# Substitutions in a nanobody against a Nudix hydrolase domain-containing protein

The target is a Nudix hydrolase domain-containing protein from Alphaproteobacteria.

Target sequence: MTGGPTTEAFHGAKVAILSGDSVVSLLRDDRPDIPWPGWWDLPGGGREGTESPEDTVIREVREETGLILAADRLFHRAAYDLPNGRGIFFAARWPGLRDADLALGEEGRRLILMPVTDFLSRPDVIPHFQDRLRRALG

Starting nanobody, numbered sequentially rather than by an antibody scheme: QVQLVESGGGLVQPGGSLRLSCAASGFTFSEAILTWVRQAPGKGPEWIAVIVGDRPFYRTDSTKGRFTISRDNAKNTLYLQMTSLKPEDTALYYCAKWESWDPKTVYRGPGTQVTVSS

Structure prediction before any mutation:
């Protein structure tokens, strides 16, 4: 073993941004050459450089939704070991968001405030994010 | 390196059955997100089933009742059991592995042809 324990090793991060009974949701492009084509996803993505998981998700949220997410809105953090690396799943509370506050970036086809009940039940939402959001809500 | 090789295609009459296999190597099979995709002549590719862990998901009701995705982790093999085949099921069928953190990376095999004709 080298020095102290390895911490903050991760490949990507996602965040469920909750506003009242809704969650910020991103519809993926319906292209056959990407994973989860045409499925509903959460903001997030891969680590860049030496970013913390919080920095990764804040950067991705700005890029994908136009929102500037303050780290103190985060109330849930869980780690998941995945085939292609370790992922960090966050949940955040941001009351008072409206569709007009969202600005779709260069990736994805649609960006909405989806009712949480729809997100958790729809067959076209990425299923592990349904599971992870359920755990965050508790 | 990720490798996926399909087999089990062929010519079958309407109403018939086939079991497609996808032999996998180069990754931790039991943890992968795996899918079957088909491409009919003149049409774009269509994912038809995905398996996440041991939980299957199907794109449409018409294939959900006739097609079953499954996996055998001991053999590193993904299956598609097809029944009640119809001429519109004629397509190249291939398996694919989706990356959860890279929205642009899909690994696929070369495919196996299924032809449903009387």
């Amino acid at each position: 073993m080298t020095g102290g324990p390895t911490t903050e090793a991760f490949h990507g991060a996602k965040v469920a941004i909750l506003s009242g009974d809704s969650v910020v949701s991103l519809l993926r492009d319906d292209r056959p050459d990407i994973p989860w084509p045409g499925w509903w996803d959460l903001p997030g993505g891969g680590r860049e450089g030496t970013e913390s998981p919080e920095d990764t998700v804040i950067r991705e949220v700005r890029e994908e939704t136009g929102l500037i997410l303050a780290a103190d809105r985060l109330f849930h953090r869980a780690a998941y070991d995945l085939p292609n690396g370790r992922g960090i799943f966050f949940a955040a509370r941001w009351p008072g968001l409206r569709d007009a506050d969202l600005a779709l970036g260069e990736e994805g086809r649609r960006l909405i405030l989806m009712p949480v009940t729809d997100f958790l039940s729809r067959p076209d939402v990425i299923p592990h994010f349904q599971d992870r959001l359920r755990r965050a809500l508790g | 390196q990720v490798q996926l090789v399909e087999s089990g295609g062929g010519l079958v009459q309407p109403g018939g059955s086939l079991r497609l296999s996808c032999a996998a190597s180069g990754f931790t099979f039991s943890e992968a997100i795996l899918t079957w995709v088909r491409q009919a002549p003149g049409k774009g590719p269509e994912w038809i089933a995905v398996i996440v862990g041991d939980r299957p998901f199907y794109r449409t009701d018409s294939t959900k009742g006739r097609f079953t995705i499954s996996r055998d982790n001991a053999k590193n093999t993904l299956y598609l059991q097809m029944t009640s085949l119809k001429p519109e099921d004629t397509a190249l069928y291939y398996c694919a592995k989706w990356e959860s953190w890279d929205p642009k990376t899909v690994y696929r095999g070369p495919g196996t042809q299924v032809t449903v004709s009387s």

All structures and binding changes here are computed predictions, not measurements.

## Mutant 1: V106R

Val106, in the binder's CDR3, rests against the target loop residues Asp33, Ile34 and Pro35. With arginine in its place, predicted binding is weaker, and the starting design remains the current lead.

The mutant cannot be placed reliably on the target, so its contacts are unknown. A pairing with target Asp33 might seem attractive, but arginine may be too long to fit against this loop.

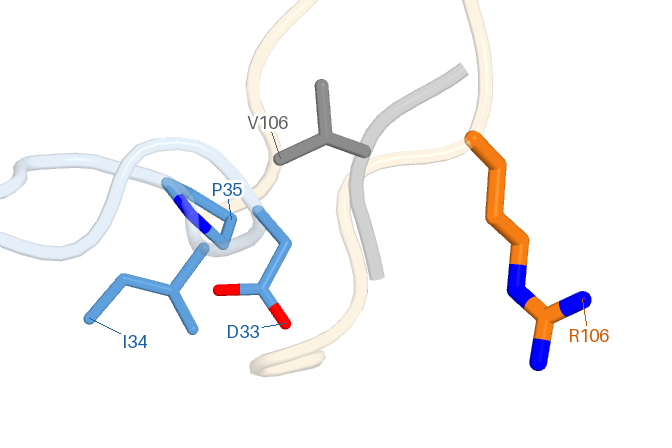
V106R beside target Asp33, Ile34 and Pro35, with the old side chain in gray, the new one in orange and target residues in blue. Each close-up shows one of several predicted models, with close polar atoms joined by dashes; the description keeps to bonds found in a majority of the models.

## Mutant 2: K104N

Lys104 in CDR3 only grazes target Asp33 and Pro35. Swapping it for the shorter, neutral asparagine leaves predicted affinity about the same, so lysine stays.

Asn104 brushes the same residues, plus target Ile34 and Glu107. The lysine's positive charge apparently contributes little, despite the acidic groups nearby.

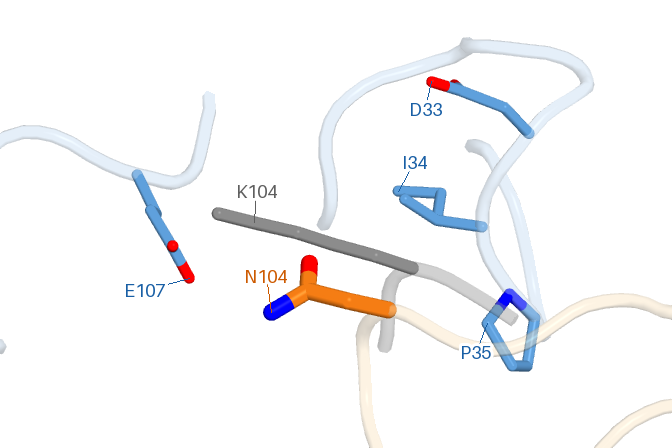
K104N with target Asp33, Ile34, Pro35 and Glu107.

## Mutant 3: W101Q

The bulky Trp101 of CDR3 lies against target Gly12, Lys14, Leu82 and Gly87. The glutamine mutant ranks about level with the current lead and is not carried forward.

Gln101 keeps these contacts except the one to target Lys14. Since a smaller polar side chain does as well, the indole ring probably offers little net benefit here.

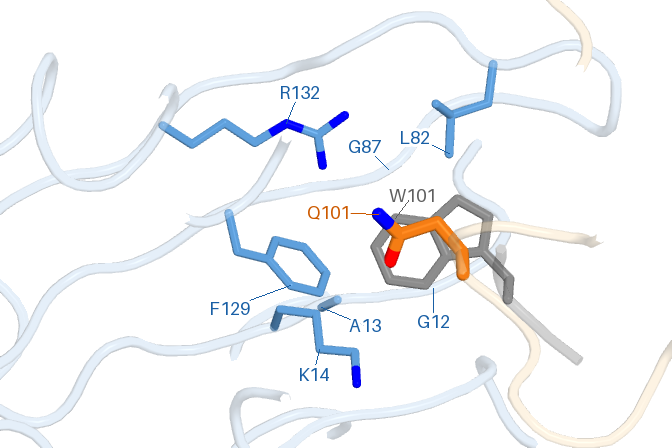
W101Q among target residues including Gly12, Lys14, Leu82 and Gly87.

## Mutant 4: V106H

Histidine replaces Val106, the CDR3 residue that meets target Asp33, Ile34 and Pro35. Predicted binding is essentially unchanged, and valine is retained.

His106 makes only glancing contact with target Asp33 and Pro35. Close packing here therefore seems dispensable, which suggests that arginine's problem lies in its own length or charge.

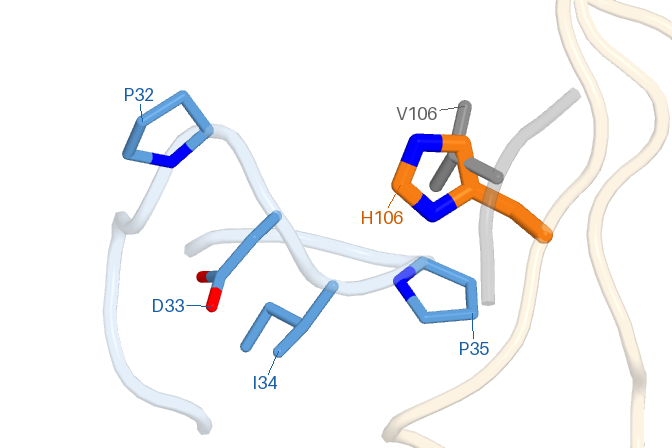
V106H next to the target loop from Pro32 to Pro35.

## Mutant 5: W101D

This substitution puts a small acidic residue in place of CDR3's Trp101, which touches target Gly12, Lys14, Leu82 and Gly87. The modelled interface improves, and the mutant becomes the current lead.

Asp101 sits against target Leu82 and Phe129 and forms a salt bridge with Arg132 on a target helix. Neutral glutamine brings no gain at this position, so the charge pair is a likelier explanation than the removal of bulk.

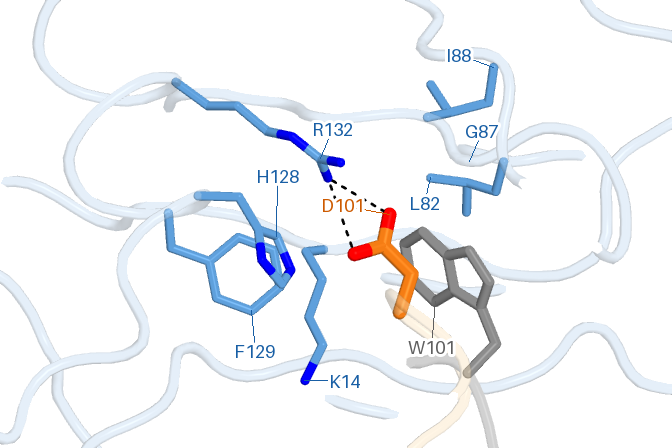
W101D with target residues including Lys14, Leu82, Phe129 and Arg132.

## Mutant 6: S100R

Ser100 in CDR3 contacts target Leu82 and hydrogen-bonds to target His128. When it becomes arginine, predicted affinity falls sharply, and the substitution is dropped.

No dependable bound arrangement emerges. A long cationic side chain may be crowded in the space serine occupies, and it could also be repelled by target Lys14 and Arg132.

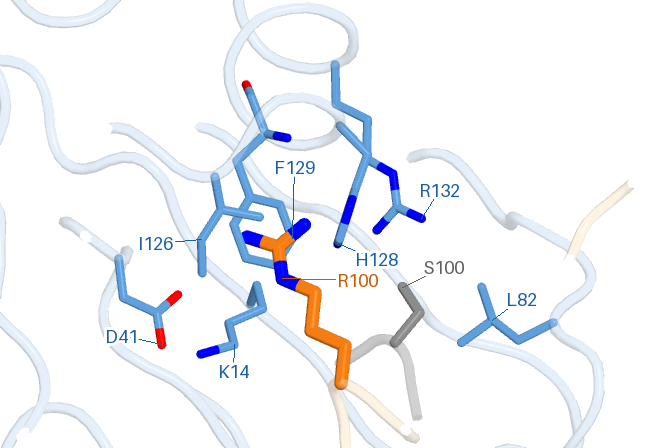
S100R laid onto the earlier design's pose, with target residues including Lys14, Leu82, His128 and Arg132.

## Mutant 7: I33V

Ile33 in CDR1 leans on target Trp36. Trimming it by one carbon to valine is predicted to boost binding, so I33V joins W101D in the current lead.

Val33 still meets target Trp36. Elsewhere, binder Phe27 gains contact with target Pro83, binder Asp101 trades target Phe129 for Gly12, and binder Val50 loses touch with Trp36. The smaller side chain may let the surfaces settle differently, though no single contact clearly explains the gain.

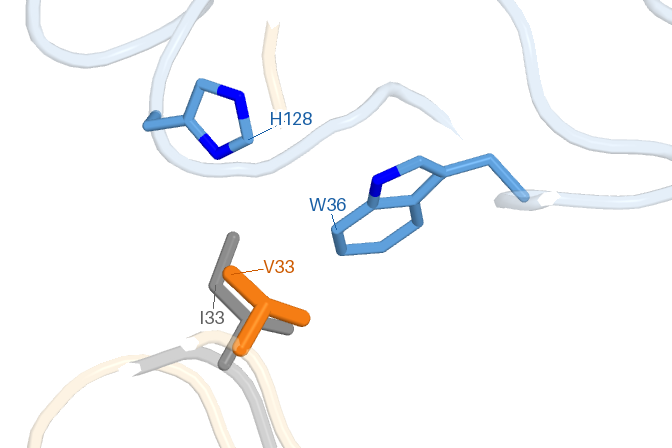
I33V beside target Trp36 and His128.

## Mutant 8: S100T

In the current lead, Ser100 of CDR3 only skims target Lys14, His128 and Phe129. With threonine, which keeps the hydroxyl and adds a methyl group, predicted binding is stronger. The current lead is now I33V/S100T/W101D.

Thr100 nestles against His128 and Phe129 on the target helix. Binder Glu99 gains packing against target Asn84, while binder Asp102 reaches target Gly45 and hydrogen-bonds to the backbone of Gly46. In exchange, binder Ala32 and Lys97 leave target Pro83, and binder Lys104 loses a salt bridge to target Glu107. The methyl group plausibly fills a small gap and helps seat CDR3.

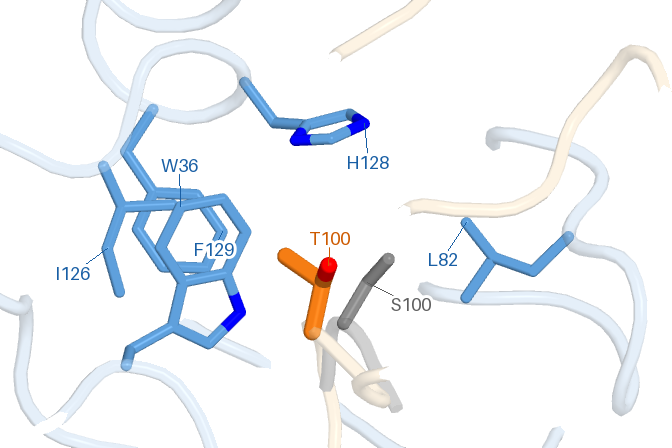
S100T with target Trp36, Leu82, Ile126, His128 and Phe129.

## Mutant 9: K104I

Lys104 of CDR3, in faint contact with target Asp33 and Pro35, changes to hydrophobic isoleucine. The mutant ranks far worse and is set aside.

Ile104 itself hardly reaches the target, but binder Pro103 loses its packing against target Arg28 and Pro35, and binder Asp101 parts from target Gly87. Given that asparagine is tolerated in the starting design, a nonpolar, beta-branched residue may be distorting the loop.

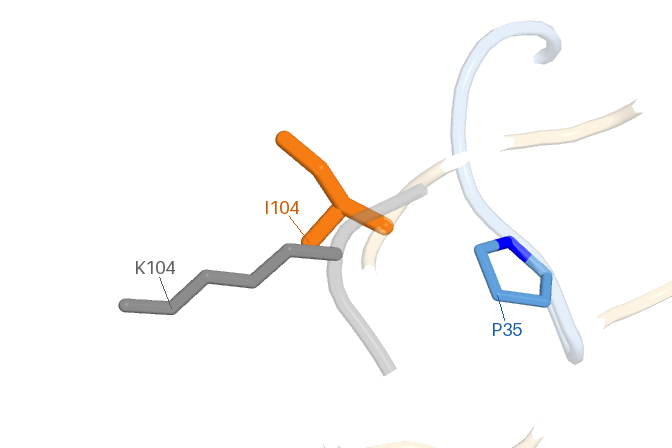
K104I near target Pro35.

## Mutant 10: F57I

Phe57 in CDR2 spans target Trp39 and Pro127. Isoleucine at this position is predicted to diminish binding, so phenylalanine stays.

Ile57 reaches only Trp39. The salt bridge from binder Arg55 to target Asp131 also disappears, as does the packing of binder Glu99 and Asp102 against target Asn84 and Gly45, respectively. The ring's reach seems necessary to engage the target's loop and helix together.

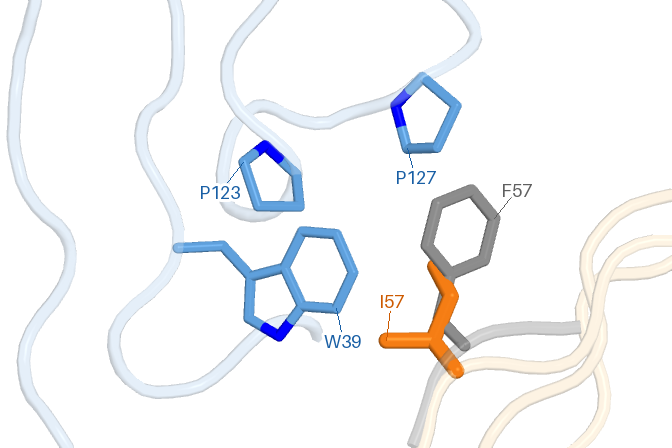
F57I with target Trp39, Pro123 and Pro127.

## Mutant 11: W98F

Trp98 in CDR3 lies along target Pro35, Trp36 and Pro37. With the smaller aromatic phenylalanine, the modelled interface deteriorates badly, and the current lead stands.

The predicted complex is too uncertain for its contacts to be read. Prolines often stack well on aromatic faces, and a single ring may cover too little of this stretch.

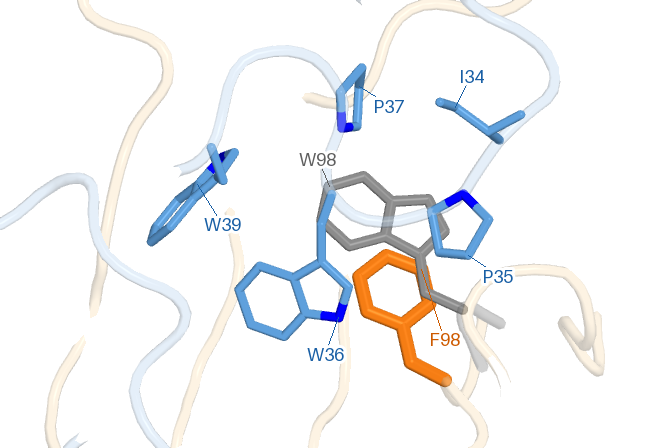
W98F against target Ile34, Pro35, Trp36, Pro37 and Trp39.

## Mutant 12: D101T

Asp101 in CDR3 touches target Gly12, Leu82 and Gly87 and pairs with target Arg132. Predicted binding is much weaker with threonine, so aspartate is kept.

Thr101 still contacts Leu82 and hydrogen-bonds to target Asn84, but the salt bridge is gone. Binder Glu31 and Val52 lose target Pro83 and Pro127, respectively, and binder Glu99 loses its backbone hydrogen bond to target Trp36. This supports the inference that negative charge is what favors aspartate here.

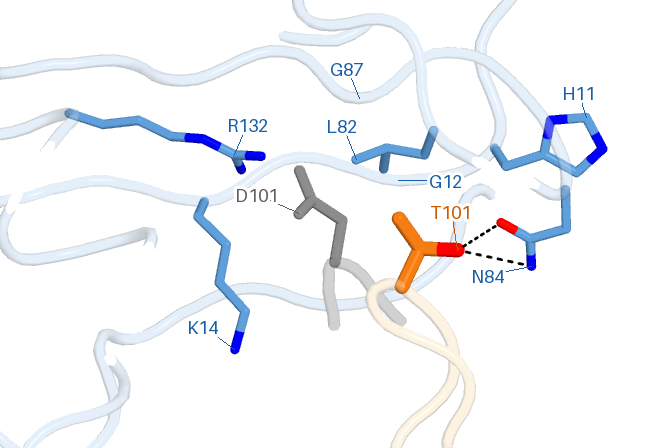
D101T among target residues including Gly12, Leu82, Asn84 and Arg132.

## Mutant 13: W98Y

Tyrosine, an aromatic with a polar tip, replaces CDR3's Trp98 against target Pro35, Trp36 and Pro37. Predicted affinity falls steeply, and tryptophan remains.

As with phenylalanine, there is no trustworthy model of the bound state. Together, the two mutants suggest that the size and shape of the indole matter, and that a hydroxyl cannot make up for them.

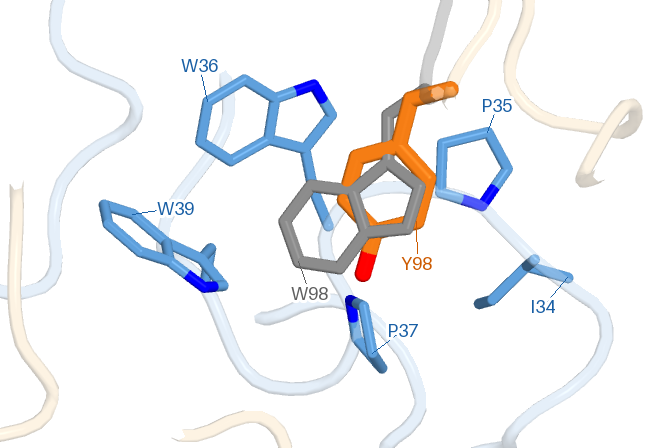
W98Y against target Ile34, Pro35, Trp36, Pro37 and Trp39.

## Mutant 14: F57L

Leucine takes the place of Phe57, the CDR2 residue touching target Trp39 and Pro127. This mutant ranks much worse than the current lead and is discarded.

Leu57 holds Trp39 but misses Pro127. Binder Thr100 gains a hydrogen bond to target Trp36, yet binder Arg55 again loses target Asp131, and binder Glu99 no longer packs against target Asn84. Both aliphatic replacements share these losses, so hydrophobicity alone appears insufficient.

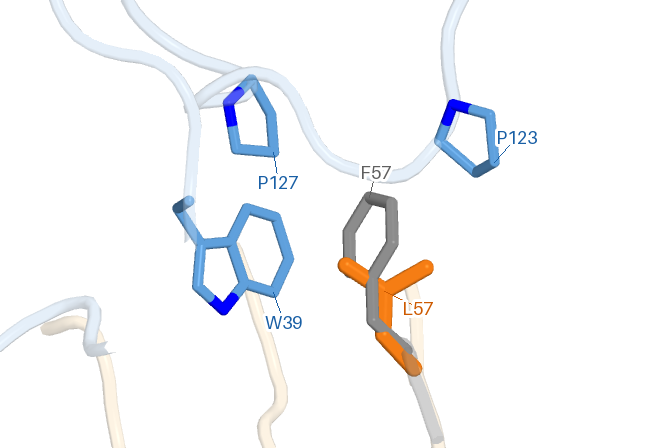
F57L with target Trp39, Pro123 and Pro127.

## Mutant 15: E99V

Glu99 in CDR3 rests against target Asn84 and hydrogen-bonds to it, and also makes a backbone hydrogen bond to target Trp36. Valine is predicted to diminish binding greatly and is not adopted.

Val99 still touches Asn84 but makes neither hydrogen bond. Binder Asp101 loses target Gly87, and binder Asp102 loses its packing against target Gly45 and its bond to Gly46. Glutamate's polar contacts probably help position the neighboring loop residues.

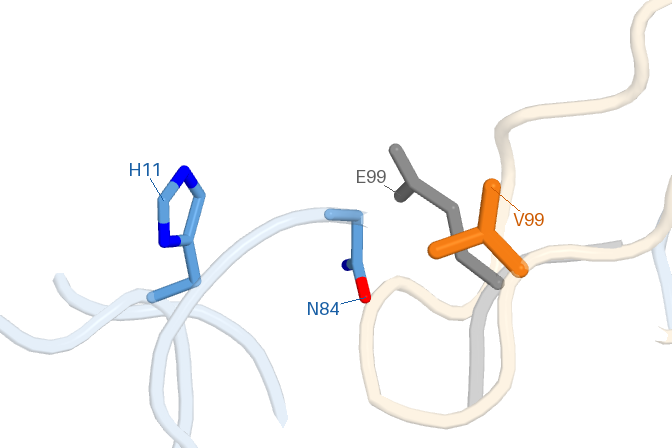
E99V beside target His11 and Asn84.

## Mutant 16: R59T

Arg59 in CDR2 forms a salt bridge with Asp30 on a target loop. With threonine there, the modelled interface deteriorates severely, so arginine is retained.

The mutant has no reliable placement on the target. Threonine is short and uncharged, which makes loss of the salt bridge the likely cause.

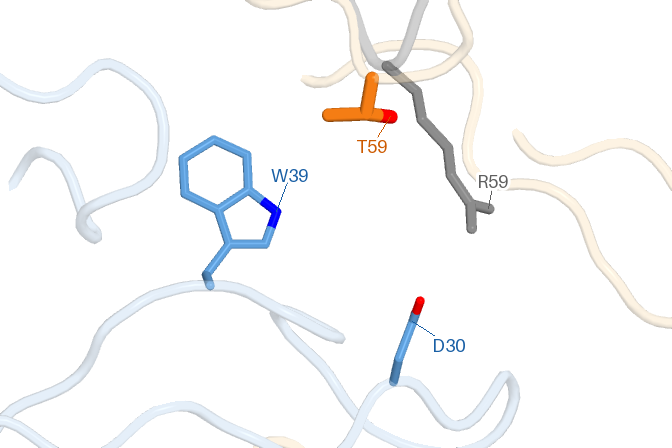
R59T laid onto the earlier design's pose, with target Asp30 and Trp39.

## Mutant 17: R55L

Arg55, also in CDR2, forms a salt bridge with Asp131 on the target helix. With leucine, predicted affinity holds roughly steady, and the current lead is unchanged.

Leu55 makes no consistent target contact, and binder Glu99 loses its hydrogen bond to target Asn84. Neither interaction appears essential, so their loss is unlikely by itself to explain the Phe57 mutants or E99V.

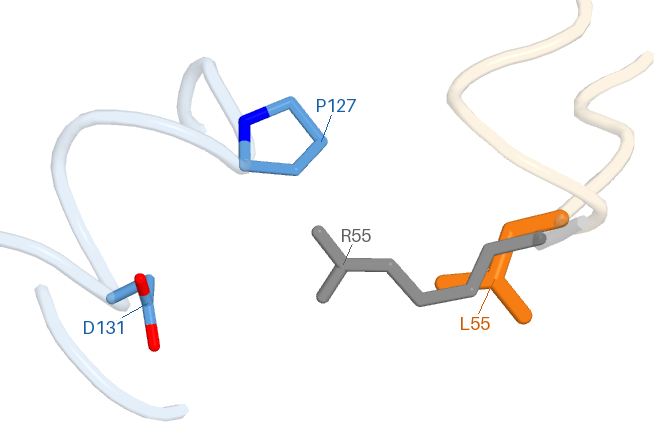
R55L near target Pro127 and Asp131.

## Mutant 18: T100W

Thr100 of CDR3, seated against target His128 and Phe129, is enlarged to tryptophan. Predicted binding is far weaker, and threonine stays.

Trp100 touches target Leu82, Pro83 and His128 but not Phe129. Binder Asp101 loses target Gly12 and Gly87, and binder Asp102 loses target His11. Taken with S100R, this points to a site with room for an extra methyl group but not for a large side chain.

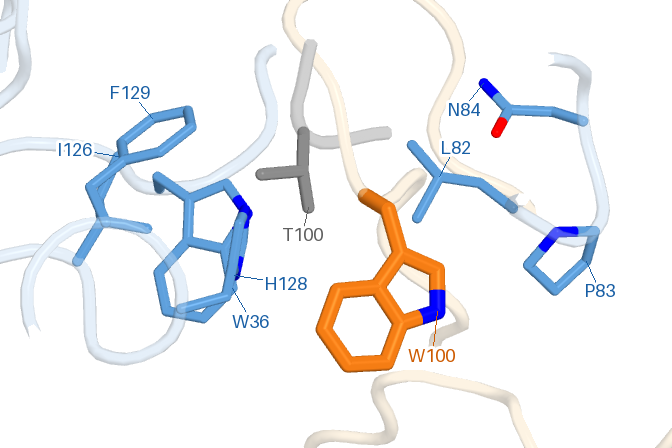
T100W among target residues including Leu82, Pro83, His128 and Phe129.

## The best design and what the target favors

The top-ranked design carries I33V/S100T/W101D. It ranks far better than the start, and its interface is predicted with confidence.

Final sequence: QVQLVESGGGLVQPGGSLRLSCAASGFTFSEAVLTWVRQAPGKGPEWIAVIVGDRPFYRTDSTKGRFTISRDNAKNTLYLQMTSLKPEDTALYYCAKWETDDPKTVYRGPGTQVTVSS

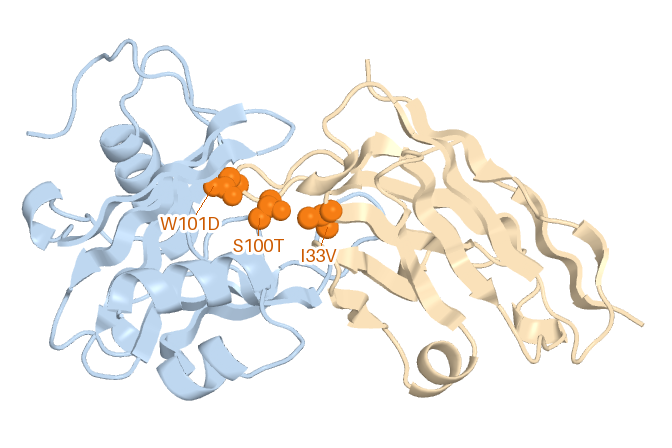
The whole final complex, with the target in pale blue, the binder in pale orange and the side chains from I33V/S100T/W101D as orange spheres.

The predictions favor an interface carried largely by CDR3. They prefer tryptophan at binder position 98, against target Pro35, Trp36 and Pro37, and glutamate at 99, beside target Asn84. Position 100 does best with a compact threonine against target His128 and Phe129, and position 101 with an aspartate that pairs with target Arg132.

Outside CDR3, they favor the binder's aromatic Phe57 spanning target Trp39 and Pro127, its Arg59 paired with target Asp30, and valine over isoleucine at its position 33, next to target Trp36. There is some latitude elsewhere, since R55L, K104N and V106H each leave predicted binding about the same.

The modelled results argue against smaller aromatics at binder position 98, aliphatic replacements at 57, large residues at 100 and arginine at 106, and against trading the charged residues at 59, 99 or 101 for short neutral ones. They also disfavor isoleucine at 104, where a residue that scarcely meets the target may still shape the loop that does.